The surface this binder covered was a patch of β-strands and adjoining loops on the competence protein ComGE from Halalkalibacter. Leucine and valine side chains lay there among charged and polar ones, and the binder was a nanobody of 124 residues.

The target sequence: MVSASILPILIVIYQERLTIQEEAKVLNRLEEETQRYMTNSPKSVFINNDISVTTEEVRQGLMRFCSKWVGVNGREYEYCLLALK

The starting nanobody: DVQLVESGGGLVQPGGSLRLSCAYSGSTSSIDFMDWYRQAPGKERELVAGIVFDRINYADSTNYADSVKGRFTISRDSAKNTVYLQMNSLKPEDTAVYYCNAQSLPGSGSDEYWGQGTQVTVSS

This is the structural model for those sequences.
Amino acid sequence: MVSASILPILIVIYQERLTIQEEAKVLNRLEEETQRYMTNSPKSVFINNDISVTTEEVRQGLMRFCSKWVGVNGREYEYCLLALK
Amino acid sequence: DVQLVESGGGLVQPGGSLRLSCAYSGSTSSIDFMDWYRQAPGKERELVAGIVFDRINYADSTNYADSVKGRFTISRDSAKNTVYLQMNSLKPEDTAVYYCNAQSLPGSGSDEYWGQGTQVTVSS
């Protein structure tokens, strides 16, 4: 039986691990979007639609790709990547 | 805040070369990309070259205006916190004030910084 003082710590550790996995998936999706932009490639039908990606043309030939989400740990995150064509 | 200081401008004959420098200081880890712009008398400021500080491939990405491709090269020396514009085969139409621009794009707002400009004159 896990002691009552240890269980909250284990839950936090588990949530942080899942949040790290979520961050990796978002970064991979953003890298794919930047690569498609730089190569003018069509979007894949197998893209994970659970990850929302927004785009902004910062200036001529420079695109910004961002994703915002709430991690399993309850914290808000935003990753952005730039792509130059 | 980011501070930008341009140098290297001057008078040069057609066909000559100049190298412009833009030294950046302050919150330099926040810079996402830097551009060179130019403005000739009576004309709008125009993009000349840009460099994105690449965090994915550890190599910076660059692009150029069509009018300078093959003649101008933008580069960065991160150890010296300096971006360069090497200008070769200069033409009278390259005469302009050249400006360095840097942007940091944190969150939902962007901070944009400009240098004071450096005059480049290409004349016989």
């Amino acid at each position: 039986m896990v002691s009552a003082s240890i269980l909250p710590i284990l839950i936090v550790i588990y949530q942080e691990r899942l949040t790290i996995q979520e961050e990796a998936k978002v970064l991979n999706r953003l890298e794919e979007e930047t690569q498609r932009y730089m190569t003018n490639s069509p979007k894949s039908v197998f893209i994970n639609n659970d990850i929302s990606v927004t785009t902004e043309e910062v200036r001529q030939g420079l695109m910004r790709f961002c994703s915002k989400w709430v991690g399993v740990n309850g914290r808000e995150y935003e990753y952005c990547l730039l792509a130059l064509k | 805040d980011v501070q930008l200081v341009e140098s290297g401008g001057g008078l040069v004959q057609p066909g000559g070369s100049l190298r412009l420098s833009c030294a950046y200081s302050g919150s330099t880890s926040s810079i996402d990309f830097m551009d060179w712009y130019r403005q000739a008398p009576g004309k709008e400021r125009e993009l000349v070259a840009g460099i994105v500080f690449d965090r994915i491939n550890y190599a910076d990405s660059t692009n150029y205006a069509d009018s300078v491709k093959g003649r101008f090269t933008i580069s960065r020396d991160s150890a010296k916190n300096t971006v360069y514009l090497q200008m070769n085969s200069l033409k009278p139409e390259d005469t302009a004030v050249y400006y360095c621009n840097a942007q940091s794009l944190p969150g939902s707002g962007s901070d944009e910084y400009w240098g004071q400009g450096t005059q480049v004159t290409v004349s016989s």

Binding effects here came from computed structures, and neither effects nor structures were measured. Numbering runs sequentially along each chain, without an antibody scheme.

At the outset, the binder's F33 and L105 lay against the target's V58, also reaching L62 and L82, respectively. The binder's V52, S61 and N63 gathered around the target's L84, while its D35 paired with the target's R59. Each design added one mutation to the best binder so far, which we'll call the reference.

## L105→P

Once L105→P was in place in CDR3, the nanobody was predicted to bind about as before. Leucine had rested against the target's V58, R64 and L82, whereas the compact proline only grazed R64. That loss of contact doesn't explain the level result, and the reference kept its leucine.

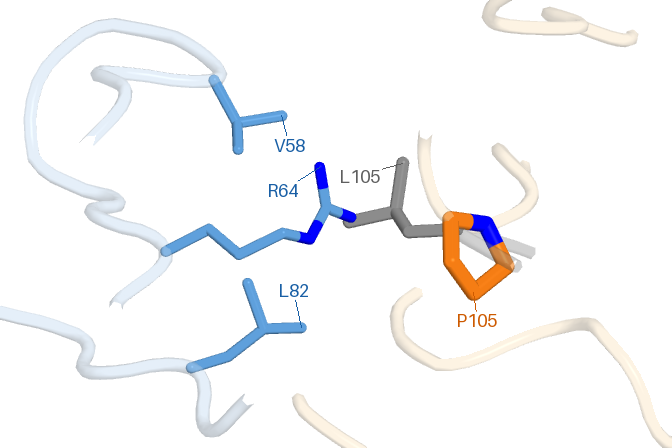
L105→P near the target's V58, R64 and L82, with the old side chain gray, the new one orange and target residues blue. Throughout, dashed lines are the polar contacts of just the one model drawn; a bond that most other predictions lack is treated as absent in the text.

## D35→G

Put simply, D35→G in CDR1 made the modelled binder stick far less tightly. The negative aspartate had formed a salt bridge with the target's positive R59. Glycine has no side chain to offer, and the variant found no reliable placement on the target, suggesting that the charge pair helped anchor it.

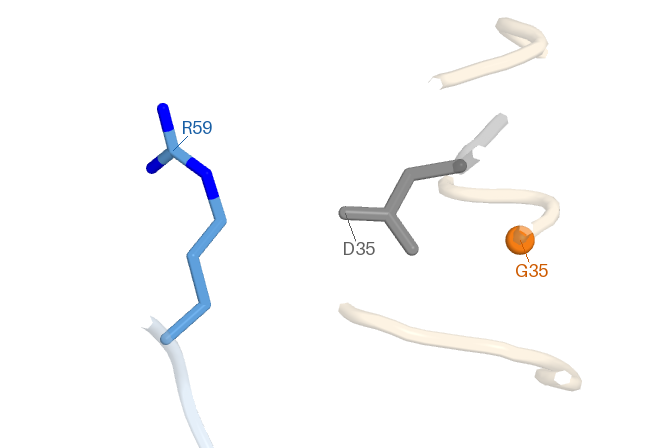
D35→G beside the target's R59.

## V52→L

With V52→L in CDR2, the binder was expected to bind more readily. Valine had touched the target's L82 and L84; leucine, one carbon longer, kept both and reached L62 and A83 too. It probably filled this hydrophobic patch more completely. In the binder's framework, L47 also gained contact with the target's Q60, and N63 gained hydrogen bonds to R59 and the Q60 backbone. This design became the reference.

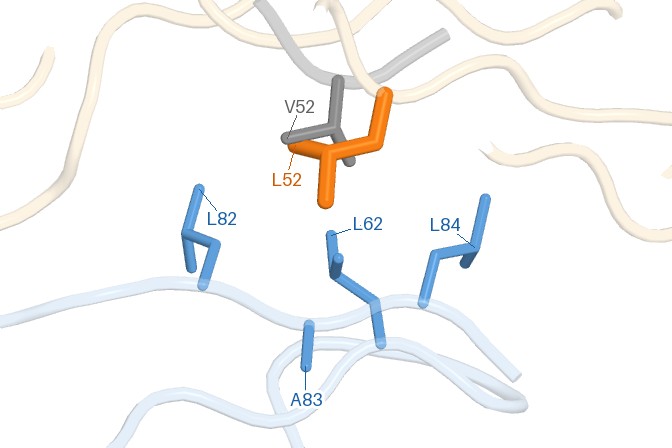
V52→L among the target's L62, L82, A83 and L84.

## P106→L

Predicted affinity after P106→L was essentially unchanged. This CDR3 proline had made no lasting contact, while leucine settled against the target's C80, L81 and L82, and the backbone of the binder's L105 gained a hydrogen bond to the target's R64. The extra contacts brought no clear benefit, so proline stayed.

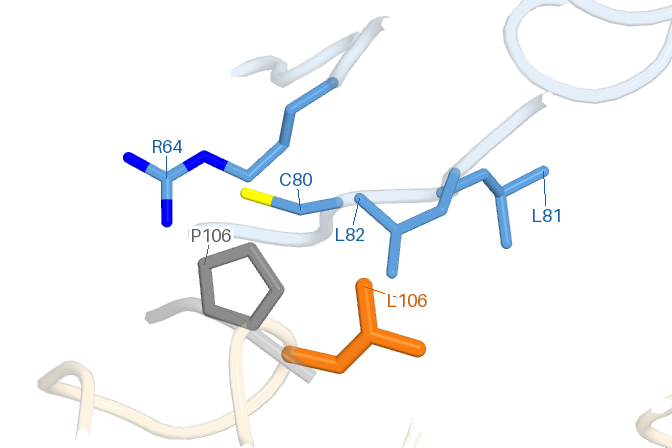
P106→L with the target's R64, C80, L81 and L82.

## G109→D

When G109→D was introduced into CDR3, computed binding stayed about the same. Glycine had had no regular partner, and aspartate hydrogen-bonded to the target's R64. You might expect a salt bridge from that pair, but the bond came from the binder's backbone and needed no negative charge. The mutation was left behind.

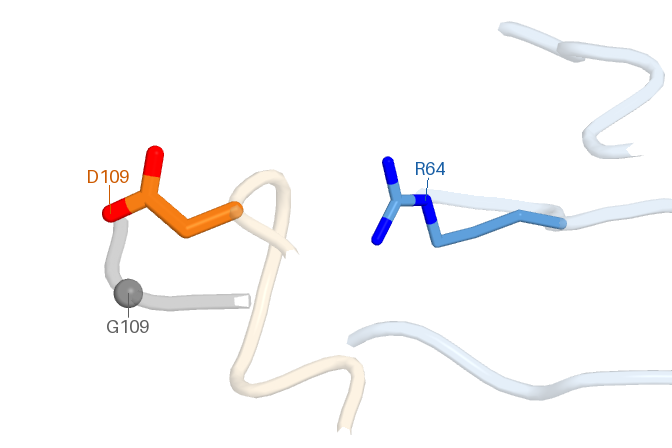
G109→D near the target's R64, with the old binder laid onto the new pose.

## D35→Y

D35→Y, in short, left the binder sticking far less tightly in the prediction. A large, neutral ring replaced the aspartate that had paired with the target's R59, and no dependable pose emerged. Crowding may have contributed, but the missing charge was what tyrosine had in common with glycine.

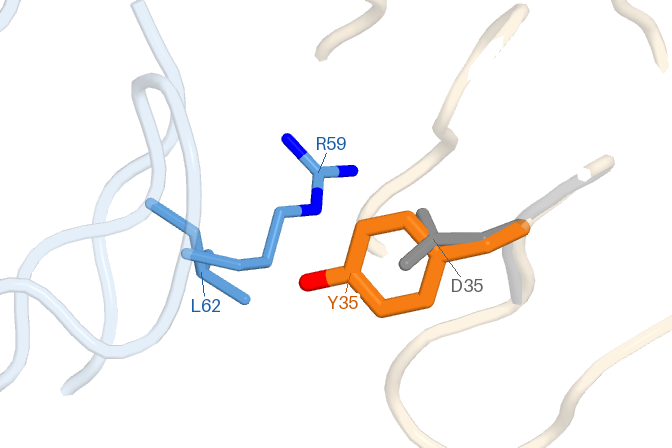
D35→Y near the target's R59 and L62, with the variant laid onto the earlier design's pose.

## S110→T

Carrying S110→T, the binder was predicted to engage the target much as before. Serine at this CDR3 position had made no persistent contact; threonine, which adds a methyl group beside the hydroxyl, hydrogen-bonded to the target's R64. Such a bond may merely replace one with water, and the reference retained serine.

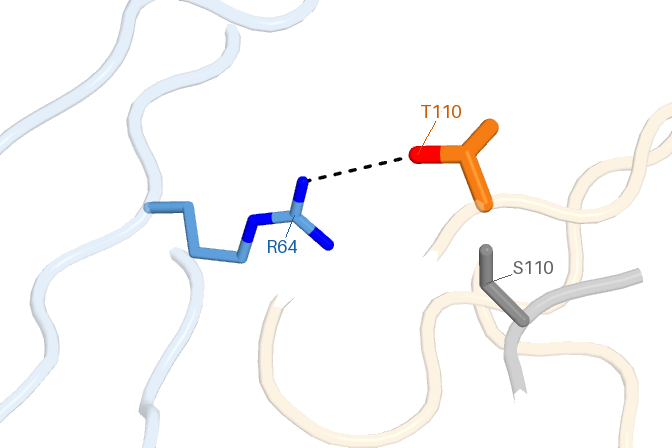
S110→T beside the target's R64.

## D35→Q

After D35→Q, expected affinity fell sharply. Glutamine is polar and can form hydrogen bonds, but it cannot reproduce aspartate's salt bridge to the target's R59, and the complex again had no convincing arrangement. Tiny, bulky and polar replacements had fared alike, pointing to the negative charge as the likely requirement.

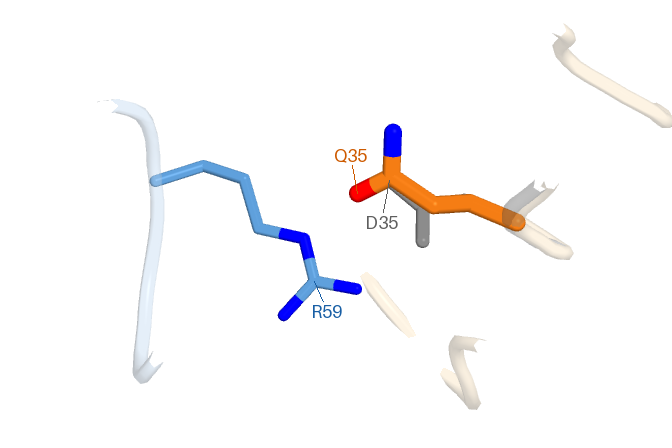
D35→Q near the target's R59, with the variant laid onto the earlier design's pose.

## F33→H

Once F33→H was made in CDR1, the modelled binder held the target more loosely. In the reference, phenylalanine lay against the target's L62 and L82; histidine kept only L62. Its more polar ring was probably a poorer neighbour for these leucines, and the mutation was dropped.

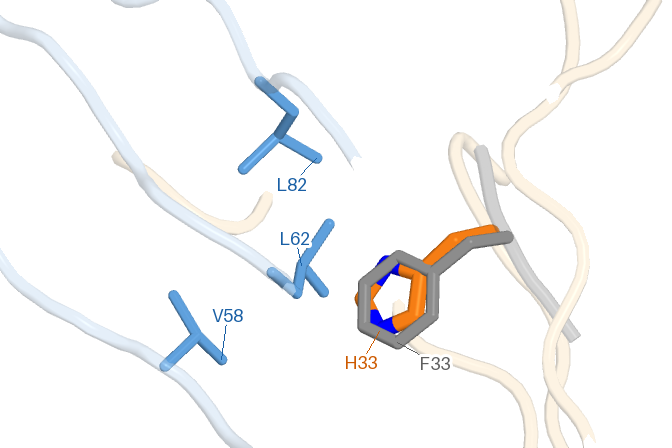
F33→H with the target's V58, L62 and L82.

## G50→Y

In plain terms, G50→Y in CDR2 made the binder much less sticky toward the target, by prediction. Glycine had only brushed the target's R59 and L84, and with tyrosine the binder could not be placed with confidence. A residue that makes little contact can still matter: glycine probably left room for the two surfaces to approach.

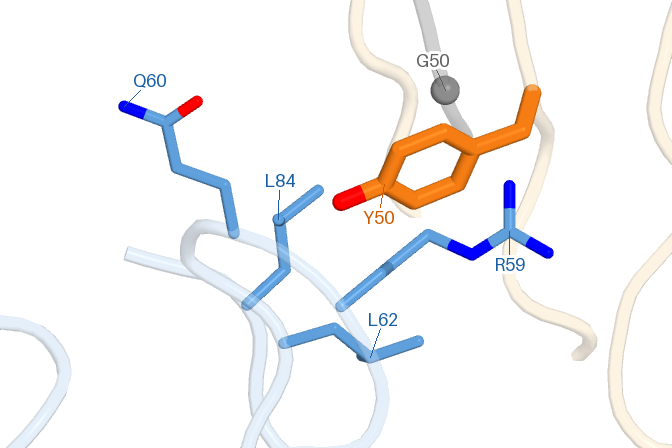
G50→Y among the target's R59, Q60, L62 and L84.

## F33→V

With F33→V, the binder was computed to bind more readily, and this design became the reference. Valine kept phenylalanine's contact with the target's L62 and gave up L82. Histidine had done the same with the opposite outcome, so the contacts alone don't explain the gain. Perhaps a small, wholly nonpolar side chain fitted more comfortably than either ring.

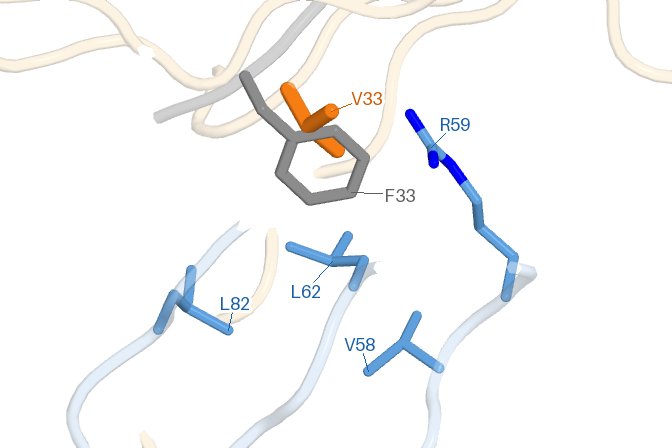
F33→V with the target's V58, R59, L62 and L82.

## S108→Q

Modelled affinity after S108→Q showed little change. In the current reference, this CDR3 serine hydrogen-bonded to the target's E78 and, through its backbone, to R64. Glutamine preserved both bonds and also leaned on the target's C66. Serine apparently already supplied what was useful here, and it stayed.

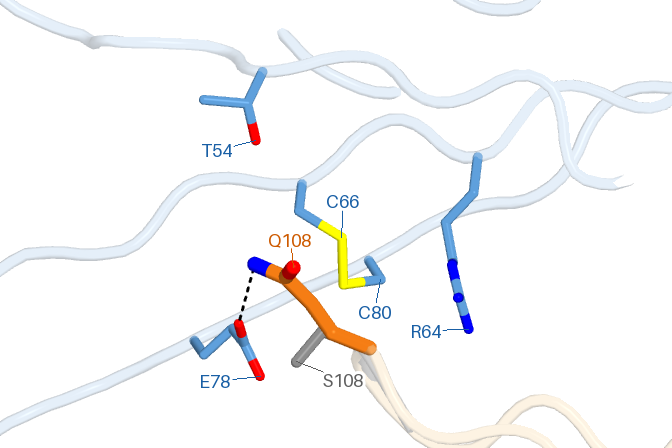
S108→Q with the target's T54, R64, C66, E78 and C80.

## S108→R

With S108→R substituted instead, the nanobody was expected to bind about as well as the reference. Arginine kept the backbone bond to the target's R64, formed a salt bridge with E78, lay against C66 and E78, and hydrogen-bonded to T54. The cost of ordering and desolvating a long, charged side chain may have offset these additions. It was not carried forward.

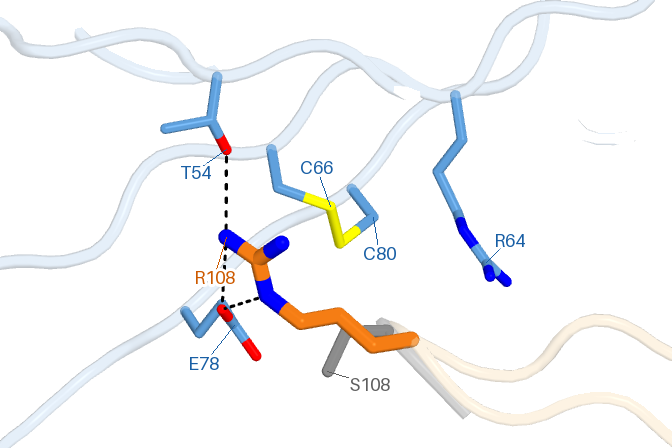
S108→R with the target's T54, R64, C66, E78 and C80.

## L105→T

Simply put, L105→T loosened the binder's predicted grip. Leucine had spanned the target's V58 and L82, but threonine reached only L82. The binder's L52 also lost the target's L62, and its S108 lost the bonds to R64 and E78. Since the short but nonpolar proline had been tolerated, polarity may have been the trouble, although that comparison involved an earlier reference.

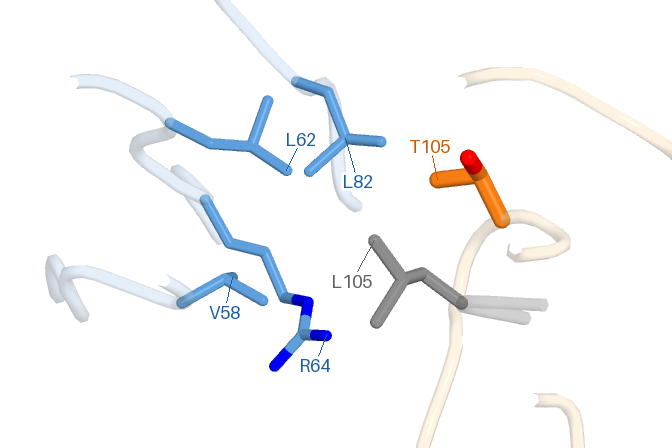
L105→T near the target's V58, L62, R64 and L82.

## D32→T

Bearing D32→T in CDR1, the binder was predicted to bind less readily. Aspartate had rested on the target's L82, which threonine scarcely reached, and the backbones of the binder's S108 and G109 lost their hydrogen bonds to the target's R64. The aspartate had no salt bridge to the target, so its value may have lain in shaping the binder's loops. It was retained.

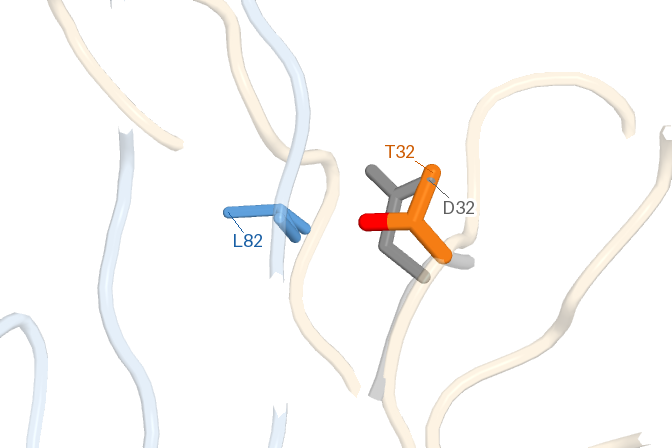
D32→T beside the target's L82.

## V33→Y

Computed affinity after V33→Y was reduced. Tyrosine touched the target's L62 just as valine had, but CDR3 suffered: the binder's L105 lost the target's V58, and G107 and S108 lost their backbone bonds to R64. The bulky ring may have displaced that loop, which would fit valine's advantage over phenylalanine. Valine stayed.

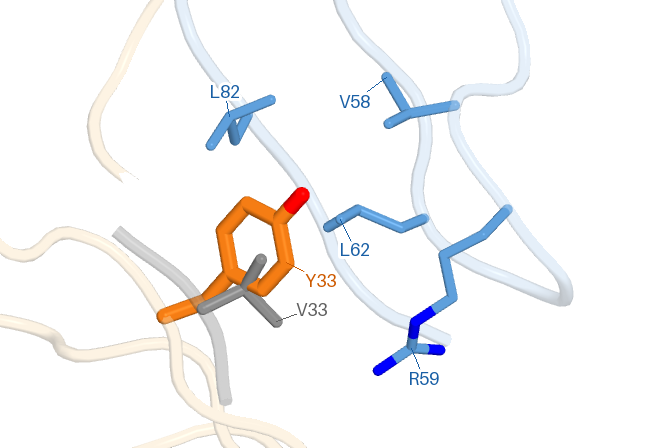
V33→Y with the target's V58, R59, L62 and L82.

## G109→K

Once G109→K was made, predicted binding remained much the same. In this reference, glycine already had a backbone hydrogen bond to the target's R64, and lysine preserved it. The binder's S110 gained a bond to R64, while its N63 lost one to the target's Q60 backbone. Neither charge had made a clear difference at position 109, consistent with a backbone role, and glycine remained.

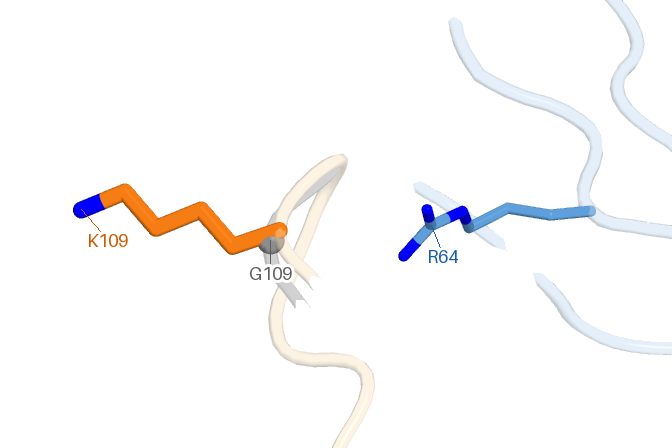
G109→K near the target's R64.

## L52→Y

Put plainly, L52→Y made the modelled binder stick far less tightly. Leucine had nestled among the target's L62, L82, A83 and L84. Tyrosine kept L82 and L84 and added a hydrogen bond to the L82 backbone, but lost L62 and A83. Valine had been limited to the same leucines, so the size of the drop suggested that the large, rigid ring also fitted badly. Leucine stayed.

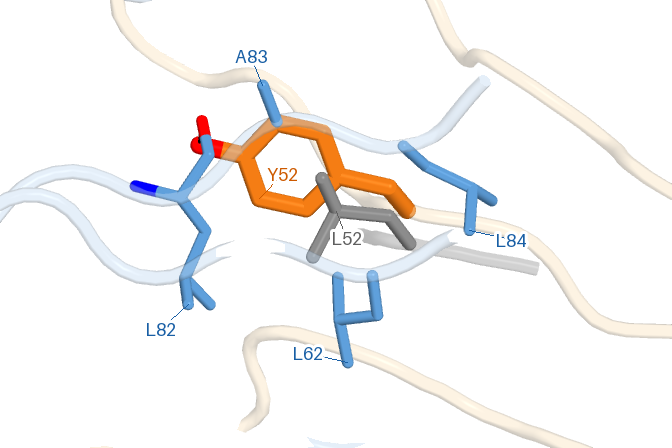
L52→Y among the target's L62, L82, A83 and L84.

## The binder and its target

The best design carried V52→L and F33→V. It was predicted to bind far better than the starting nanobody, with moderate confidence in the modelled interface.

Its sequence: DVQLVESGGGLVQPGGSLRLSCAYSGSTSSIDVMDWYRQAPGKERELVAGILFDRINYADSTNYADSVKGRFTISRDSAKNTVYLQMNSLKPEDTAVYYCNAQSLPGSGSDEYWGQGTQVTVSS

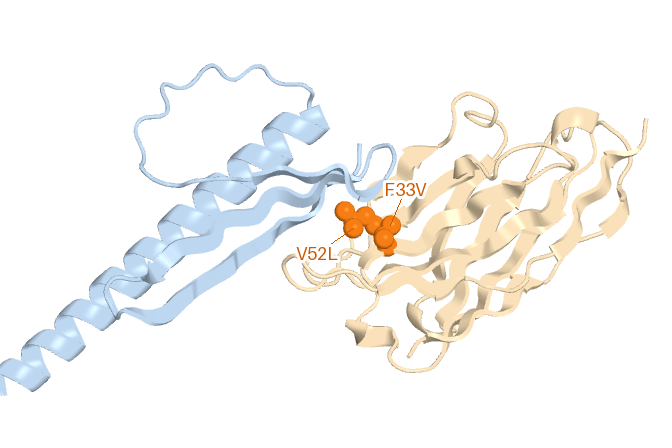
The whole final complex, with the target pale blue, the binder pale orange and side chains that differ from the start as orange spheres.

So what did this target want? The predictions favored a negative charge opposite its R59, supplied by the binder's D35, and the minimal glycine at binder position 50. On the hydrophobic patch formed by the target's V58, L62, L82, A83 and L84, they favored aliphatic side chains of the right size: valine at binder position 33, leucine at 52 and a nonpolar residue such as leucine at 105. Aspartate was preferred to threonine at 32. The framework's L47, S61 and N63 also lined the interface, but were never varied.

Around the target's R64 and E78, the binder's CDR3 residues 107 to 109 bonded largely through their backbone, and new side chains at 106 and 108 to 110 brought no clear predicted gain. The changes to avoid were removing the charge at 35, placing rings at 33, 50 or 52, and putting the polar threonine at 105.